# Fitting a nanobody to a LIM zinc-binding domain

A surface that mixes cysteine-rich loops, charged groups and hydrophobic helix faces poses a chemical problem: a binder must cover nonpolar atoms while finding partners for the polar ones it buries. Here that surface belongs to a LIM zinc-binding domain-containing protein from Tylenchina.

Target: MNFSSGPRRKICYLCKQPIDVMAPKVEIQRQTVHKECFRCCICDEHLLPGYCAMDDGLCQIDFLFNHFGPLWFCHKHMMLGSGEKLEMLKQKMRNAGVNIA

Starting nanobody: EVQLVESGGGLVQPGGSLRLSCAASGRTFFIKIMGWYRQAPGKGRELVAGIRVLTDGTGYADSVKGRFTISRDNAKNTLYLQMNSLRPEDTAVYYCAFGESNGPFSLPGSFDYWGQGTLVTVSS

Modelled complex:
Amino acid sequence: MNFSSGPRRKICYLCKQPIDVMAPKVEIQRQTVHKECFRCCICDEHLLPGYCAMDDGLCQIDFLFNHFGPLWFCHKHMMLGSGEKLEMLKQKMRNAGVNIA
Amino acid sequence: EVQLVESGGGLVQPGGSLRLSCAASGRTFFIKIMGWYRQAPGKGRELVAGIRVLTDGTGYADSVKGRFTISRDNAKNTLYLQMNSLRPEDTAVYYCAFGESNGPFSLPGSFDYWGQGTLVTVSS
């Protein structure tokens, strides 16, 4: 028997899937996300509140936002200038075979 | 519209190695995550390993860490699983899976396309 507890599960802001009540989660900027989804765009390191930053300027660039979503960076990478972060993200897209049009 | 075909399964003695391949065809442009799951007889499907396309970030089930390696060849749209130091407990049907959303590896719902599976049997 597949029993659902029927509780209101929060929806991960990043992946848009339900967060199981027992699953590790993080609250950031009044949003709830899976802990596993909350990762640096550059190095994929898990992010910790207080030790990360979003780059609002880069989030205005449609092709970046469409591919990465909200652009969060870990402690190391948040220290980079936005231009340097942009070039690193472009290179990651090229490495993944994503055409930057 | 993405089709996945696994290969490389077979019978191997404990301590042996196998390399699984997953060839993808179709519209793979939007794929964000890739992974391997396995299902042993009488058990549910479980994550083995996952990889994120844009960051190359990986994750592994604890039971396979240090023994299994996930990798991909972007040019060939191919996902690999190198399985070393195989144990009887690794016996299962192995499935590759691709997803268009960058969700957790451990949630099957993160994956939109699944292969038919390839059987790995580890027995003396």

All structures and binding effects are computed, not measured. Numbering runs sequentially along each chain rather than by an antibody scheme. Each step alters the template, the best design so far. Replaced residues always belong to the nanobody, and their contact partners to the target.

## Step 1: Leu54→Ile

Leu54, in CDR2, rests against the target's His67, Phe68 and Met93. With isoleucine in place, predicted binding is stronger, and this variant becomes the template. Ile54 keeps those partners and adds Val98, so its earlier branching probably fits this largely hydrophobic patch better.

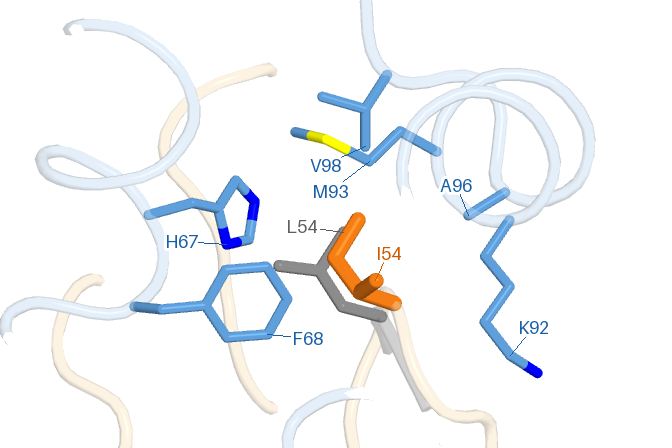
Leu54→Ile beside His67, Phe68, Met93 and Val98, with the old side chain gray, the new one orange and target residues blue. Here and below, any dashes link polar atoms that lie close in one sampled model; only those that persist from model to model count as bonds in the text.

## Step 2: Met34→Ser, Gly103→Leu, Pro104→His

Met34 in CDR1 has no stable contact. In CDR3, Gly103 grazes Cys15, Gln17 and Cys37, while Pro104 meets His34, Glu36 and Cys37. Modelled binding strength seems far lower than for the template, which stays. No reliable pose emerges to show why, although shrinking the normally buried Met34 might loosen the nanobody's core.

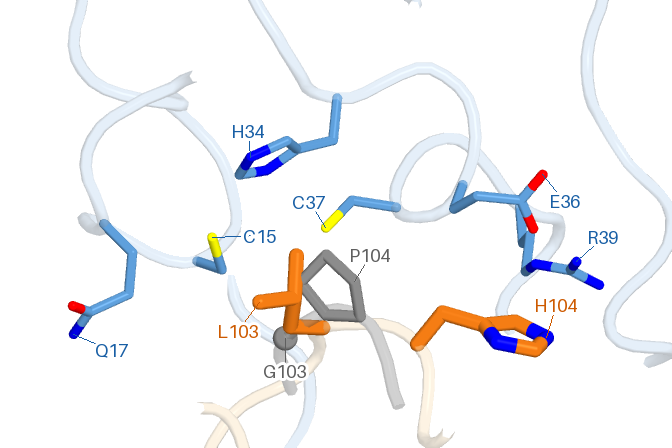
Pro104→His and Gly103→Leu near target Cys15, His34 and Cys37.

## Step 3: Phe29→Met, Ile54→Val, Pro104→His

In the template, Phe29 of CDR1 lacks a lasting partner, Ile54 covers the hydrophobic patch, and Pro104 meets His34, Glu36 and Cys37. When these replacements are introduced, predicted binding improves, and all three carry forward.

Met29 lies against Asn99, their backbones hydrogen-bonded. Val54 adds Lys92, and His104 adds Cys15. Elsewhere, nanobody Phe30 reaches Asn99, Lys32 bonds to the Asn66 backbone and Thr55 meets Cys41, while nanobody Phe105 and Ser110 lose backbone hydrogen bonds. The wider contact may explain the gain, which this step cannot assign to one replacement.

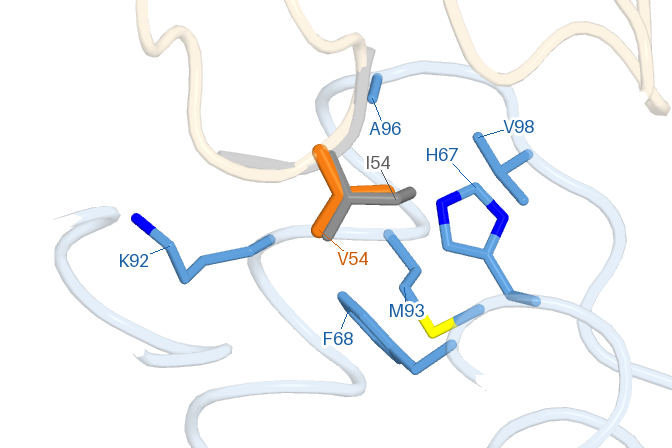
Ile54→Val among target His67, Phe68, Lys92 and Met93.

## Step 4: Val54→Ile, Gly103→Leu, Phe105→Leu

Val54 occupies the hydrophobic patch, while Gly103 and Phe105 make no consistent contact. With these replacements in place, computed binding is stronger, giving a new template.

Ile54 keeps valine's partners, Leu105 stays unengaged, and Leu103 reaches Phe68, plausibly burying more of that ring. Nanobody Lys32 gains a hydrogen bond to the His67 backbone, and nanobody Asn102 settles against Cys15 but loses its bond to the Phe68 backbone. Leu103 and His104 now coexist, which casts suspicion on Met34→Ser in step 2.

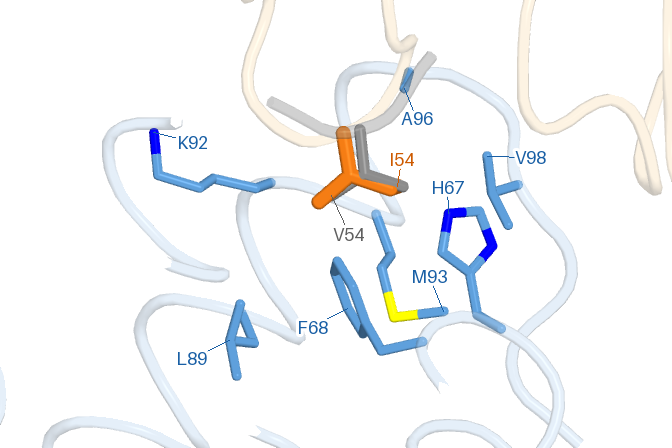
Val54→Ile among target Phe68, Lys92, Met93 and Val98.

## Step 5: Ile31→Trp, Ile54→Asp, Leu107→Asn

Ile31 in CDR1 brushes His67 and Val98, Ile54 fills the patch, and Leu107 in CDR3 leans on Gln17. Predicted binding strength seems far lower, so the template stays. The variant has no dependable pose, but burying aspartate's charge among nonpolar groups is a likely cost.

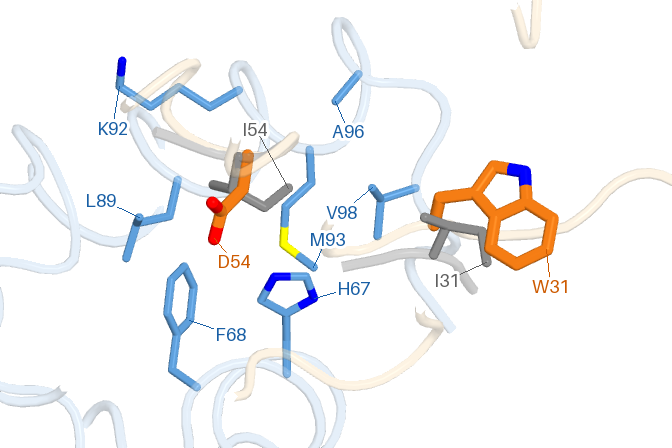
Ile54→Asp and Ile31→Trp, overlaid on the template's pose, near target His67, Met93 and Val98.

## Step 6: Lys32→Ser, Gly57→His, His104→Tyr

Lys32 in CDR1 hydrogen-bonds to the Asn66 and His67 backbones, Gly57 in CDR2 skims Asp44, and His104 touches Cys15, His34 and Cys37. When these replacements enter, modelled binding is greatly weakened, and they are dropped. The pose is uncertain; serine may be too short for lysine's bonds, and tyrosine too large for histidine's place.

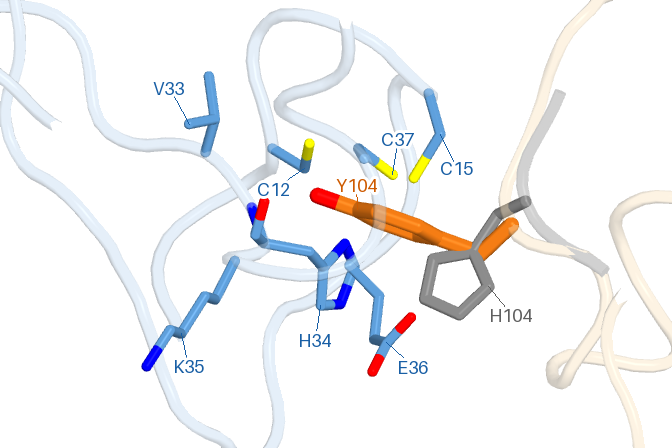
His104→Tyr, overlaid on the template's pose, near target Cys15, His34 and Cys37.

## Step 7: Arg52→Trp

Arg52 in CDR2 forms a salt bridge with Asp44 and lies against Arg39 despite their like charges. With tryptophan in place, expected binding is much weaker, and the template stands. No convincing pose results. Tryptophan cannot form the salt bridge, which probably matters more than any repulsion it relieves.

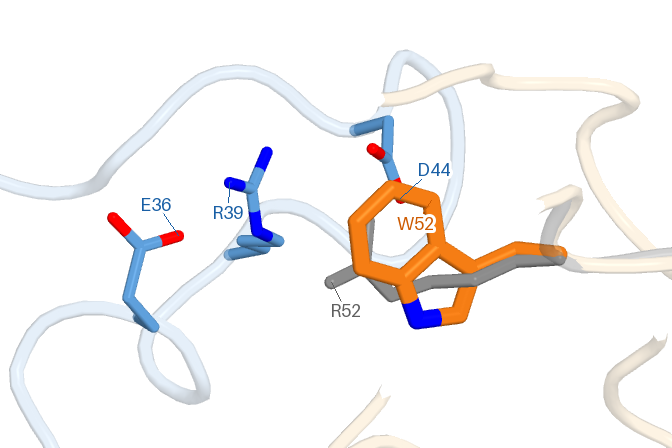
Arg52→Trp, overlaid on the template's pose, near target Glu36, Arg39 and Asp44.

## Step 8: Arg52→Gln, Val53→Met, Ser110→Gly

Arg52 pairs with Asp44, neighboring Val53 grazes His67, Ala96 and Val98, and Ser110 in CDR3 hydrogen-bonds to Gln17. Computed binding strength seems far below that of the template, which is kept. The placement is unresolved, but losing two polar links is a plausible cause.

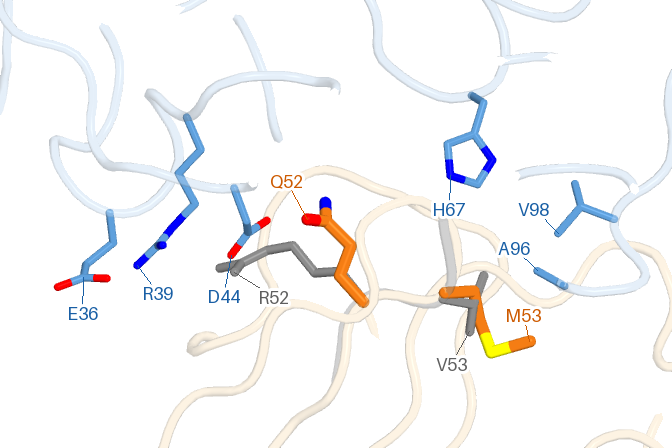
Arg52→Gln and Val53→Met, overlaid on the template's pose, near target Asp44, His67 and Val98.

## Step 9: Arg52→Tyr, Ile54→Leu, Leu107→Ser

The outgoing residues engage Asp44 and Arg39, the hydrophobic patch, and Gln17, respectively. When all three are replaced, predicted binding weakens sharply, and the template stays. No trustworthy pose forms. Removing the salt bridge while reversing step 1 may compound the damage.

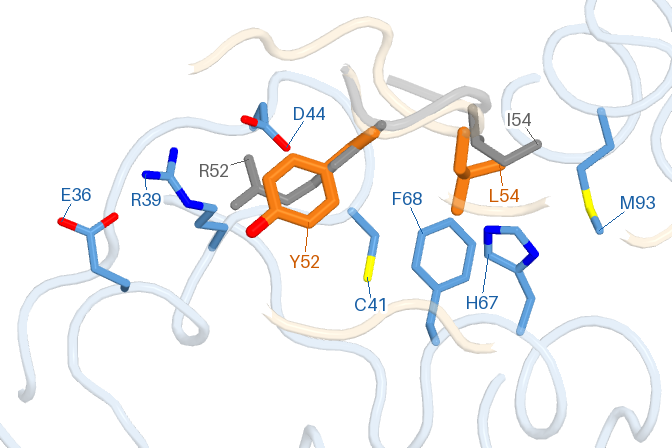
Ile54→Leu and Arg52→Tyr, overlaid on the template's pose, near target Asp44, Phe68 and Met93.

## Step 10: Leu103→Asp, His104→Asp, Leu107→Phe

Leu103 covers Phe68, His104 sits against Cys15, His34 and Cys37, and Leu107 meets Gln17. With these replacements in place, modelled binding is far weaker, and the variant is set aside. Its pose is undefined, but two carboxylates would presumably shed water here for little return.

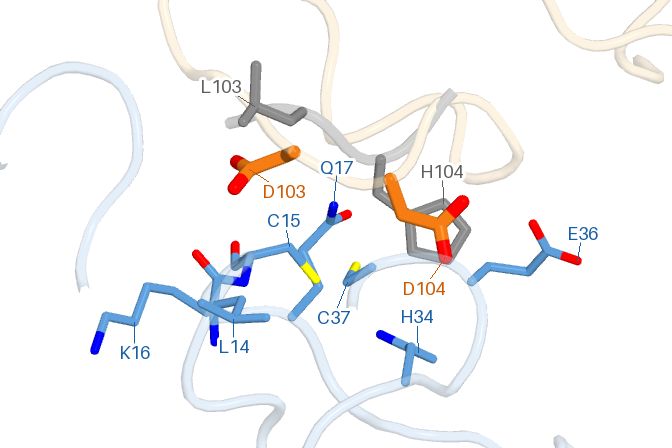
His104→Asp and Leu103→Asp, overlaid on the template's pose, near target Cys15, His34 and Glu36.

## Step 11: Ile54→Gln, Asn102→Val, Leu103→Ile

Ile54 and Leu103 share Phe68, while Asn102 in CDR3 hydrogen-bonds to the Cys15 backbone. Predicted binding strength seems much lower, leaving the template unchanged. No clear pose is available, though glutamine may be too polar for the patch, and valine's side chain cannot hydrogen-bond.

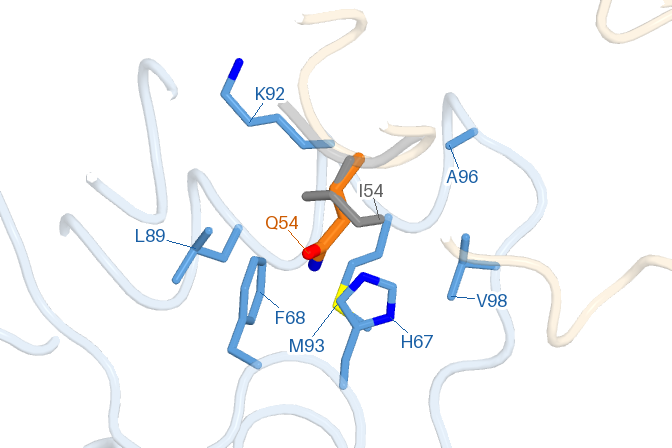
Ile54→Gln, overlaid on the template's pose, near target Phe68, Met93 and Val98.

## Step 12: Met29→Ser, Gly57→Ser, His104→Pro

Met29 holds Asn99, Gly57 skims Asp44, and His104 contacts Cys15, His34 and Cys37. When these replacements are made, computed binding falls steeply, and none is kept. The variant finds no settled pose, perhaps because CDR1 and CDR3 both lose packing.

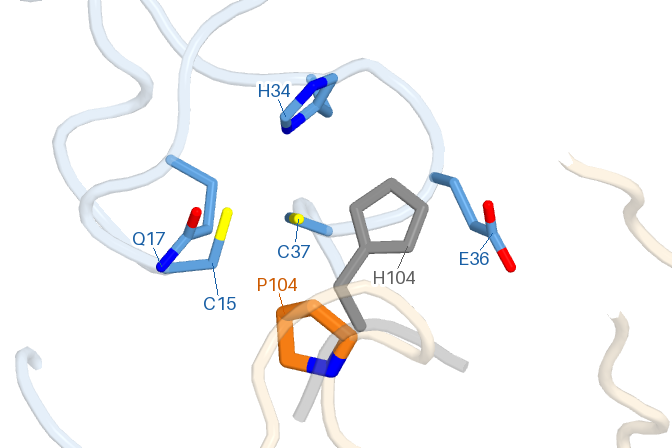
His104→Pro near target Cys15, His34 and Cys37.

## Step 13: His104→Pro

Here only His104, the partner of Cys15, His34 and Cys37, reverts. With proline in place, predicted binding is far weaker, so histidine stays. Although no credible pose results, this isolates position 104 as important in this template. Histidine's compact, polar ring may fit where proline, and possibly tyrosine and aspartate, cannot.

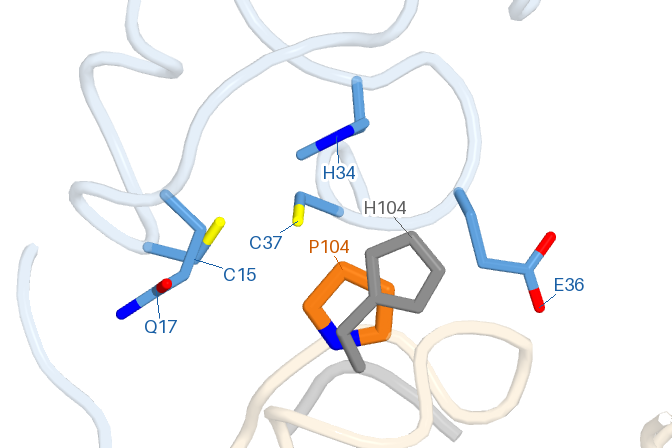
His104→Pro beside target Cys15, Gln17, His34, Glu36 and Cys37.

## Step 14: Arg52→Asp, Val53→Ala, Leu107→Met

Arg52 bridges to Asp44, Val53 brushes the patch's edge, and Leu107 touches Gln17. Expected binding strength seems far lower than for the template, which remains. The pose is unreliable, but the charge reversal probably turns attraction to Asp44 into repulsion.

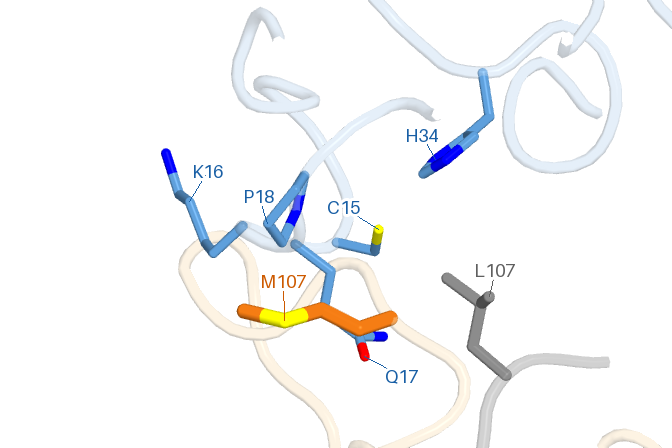
Leu107→Met, overlaid on the template's pose, near target Lys16, Gln17 and Pro18.

## Step 15: Thr55→Met

Thr55 in CDR2 touches Cys41 and hydrogen-bonds to Asp44. When methionine is introduced, modelled binding is weakened, and threonine is retained. Met55 keeps both neighbors and reaches Phe68, but forfeits the hydrogen bond. Nanobody Leu103 loses Phe68, Met29 its packing against Asn99, and Lys32 its bond to His67, suggesting that the longer chain unsettles the wider fit.

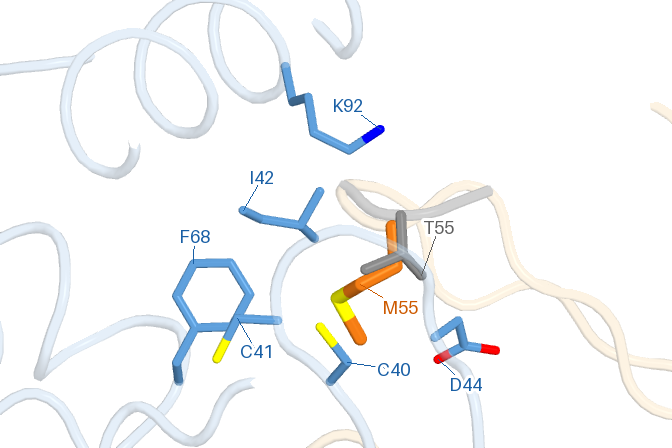
Thr55→Met near target Cys41, Asp44 and Phe68.

## Step 16: Ser110→Glu

Ser110 hydrogen-bonds to Gln17. With glutamate in place, computed binding is much weaker, and the template stays. Glu110 finds no stable partner, while nanobody Lys32 loses its bond to His67, Arg52 its packing against Arg39, and Thr55 its contact with Cys41. A long, charged side chain apparently cannot stand in for the small hydroxyl.

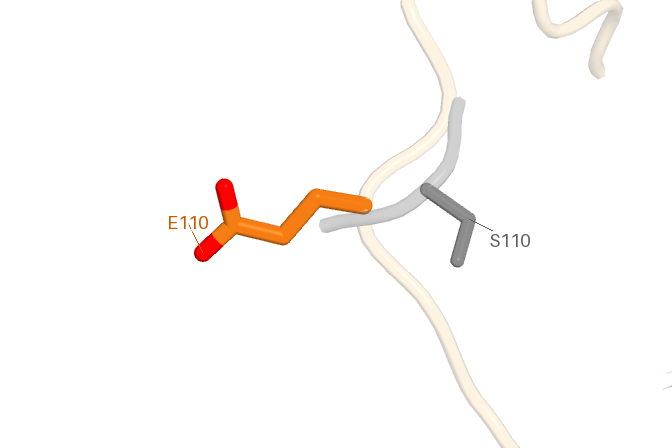
Ser110→Glu, with the old binder laid onto the new pose and no target residue near enough to draw.

## Step 17: Phe30→Tyr, Lys32→Leu, Thr58→Ile

Phe30 in CDR1 rests on Asn99, Lys32 bonds to the Asn66 and His67 backbones, and Thr58 in CDR2 grazes Asp44. Predicted binding strength seems lower than for the template, which is kept.

Tyr30 adds Ile100, Leu32 touches His67 and Val98, and Ile58 is unengaged. Nanobody Ile54, Thr55 and Leu103 lose His67, Cys41 and Phe68, respectively. The new packing probably fails to repay these losses and lysine's missing hydrogen bonds.

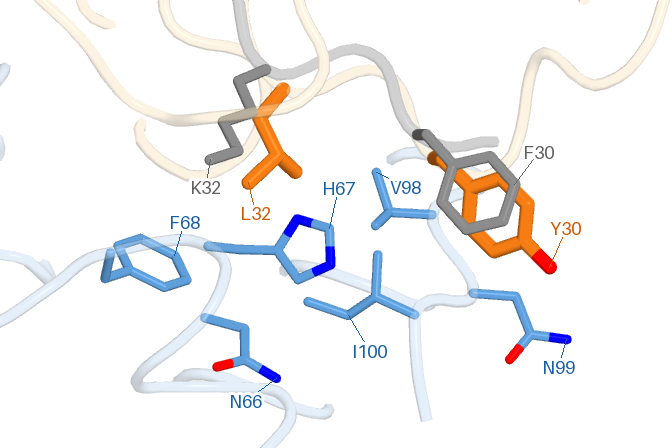
Lys32→Leu and Phe30→Tyr near target Asn66, His67, Asn99 and Ile100.

## What this target wants

The best design comes from step 4. It carries Phe29→Met, Leu54→Ile, Gly103→Leu, Pro104→His and Phe105→Leu, has a confidently modelled interface, and is predicted to bind far better than the start.

Final nanobody: EVQLVESGGGLVQPGGSLRLSCAASGRTMFIKIMGWYRQAPGKGRELVAGIRVITDGTGYADSVKGRFTISRDNAKNTLYLQMNSLRPEDTAVYYCAFGESNLHLSLPGSFDYWGQGTLVTVSS

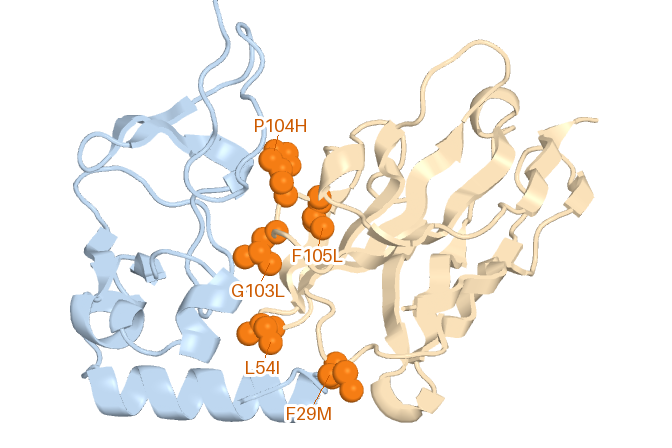
The final complex, with the target pale blue, the nanobody pale orange and side chains that differ from the start as orange spheres.

The predictions favor branched nonpolar side chains on the target's hydrophobic patch: isoleucine at nanobody position 54 and, less certainly, leucine at 103. Around them, single replacements support keeping histidine at 104 against Cys15, His34 and Cys37, arginine at 52 and threonine at 55 for Asp44, and serine at 110 for Gln17. Nanobody Met29, Lys32 and Asn102 bond to the target's backbone, and Leu107 covers Gln17, though the evidence for these comes only from combined replacements.

The predictions disfavor variants that put charged or polar groups on the patch, remove the salt bridge, or trade hydrogen bonds for extra nonpolar contact.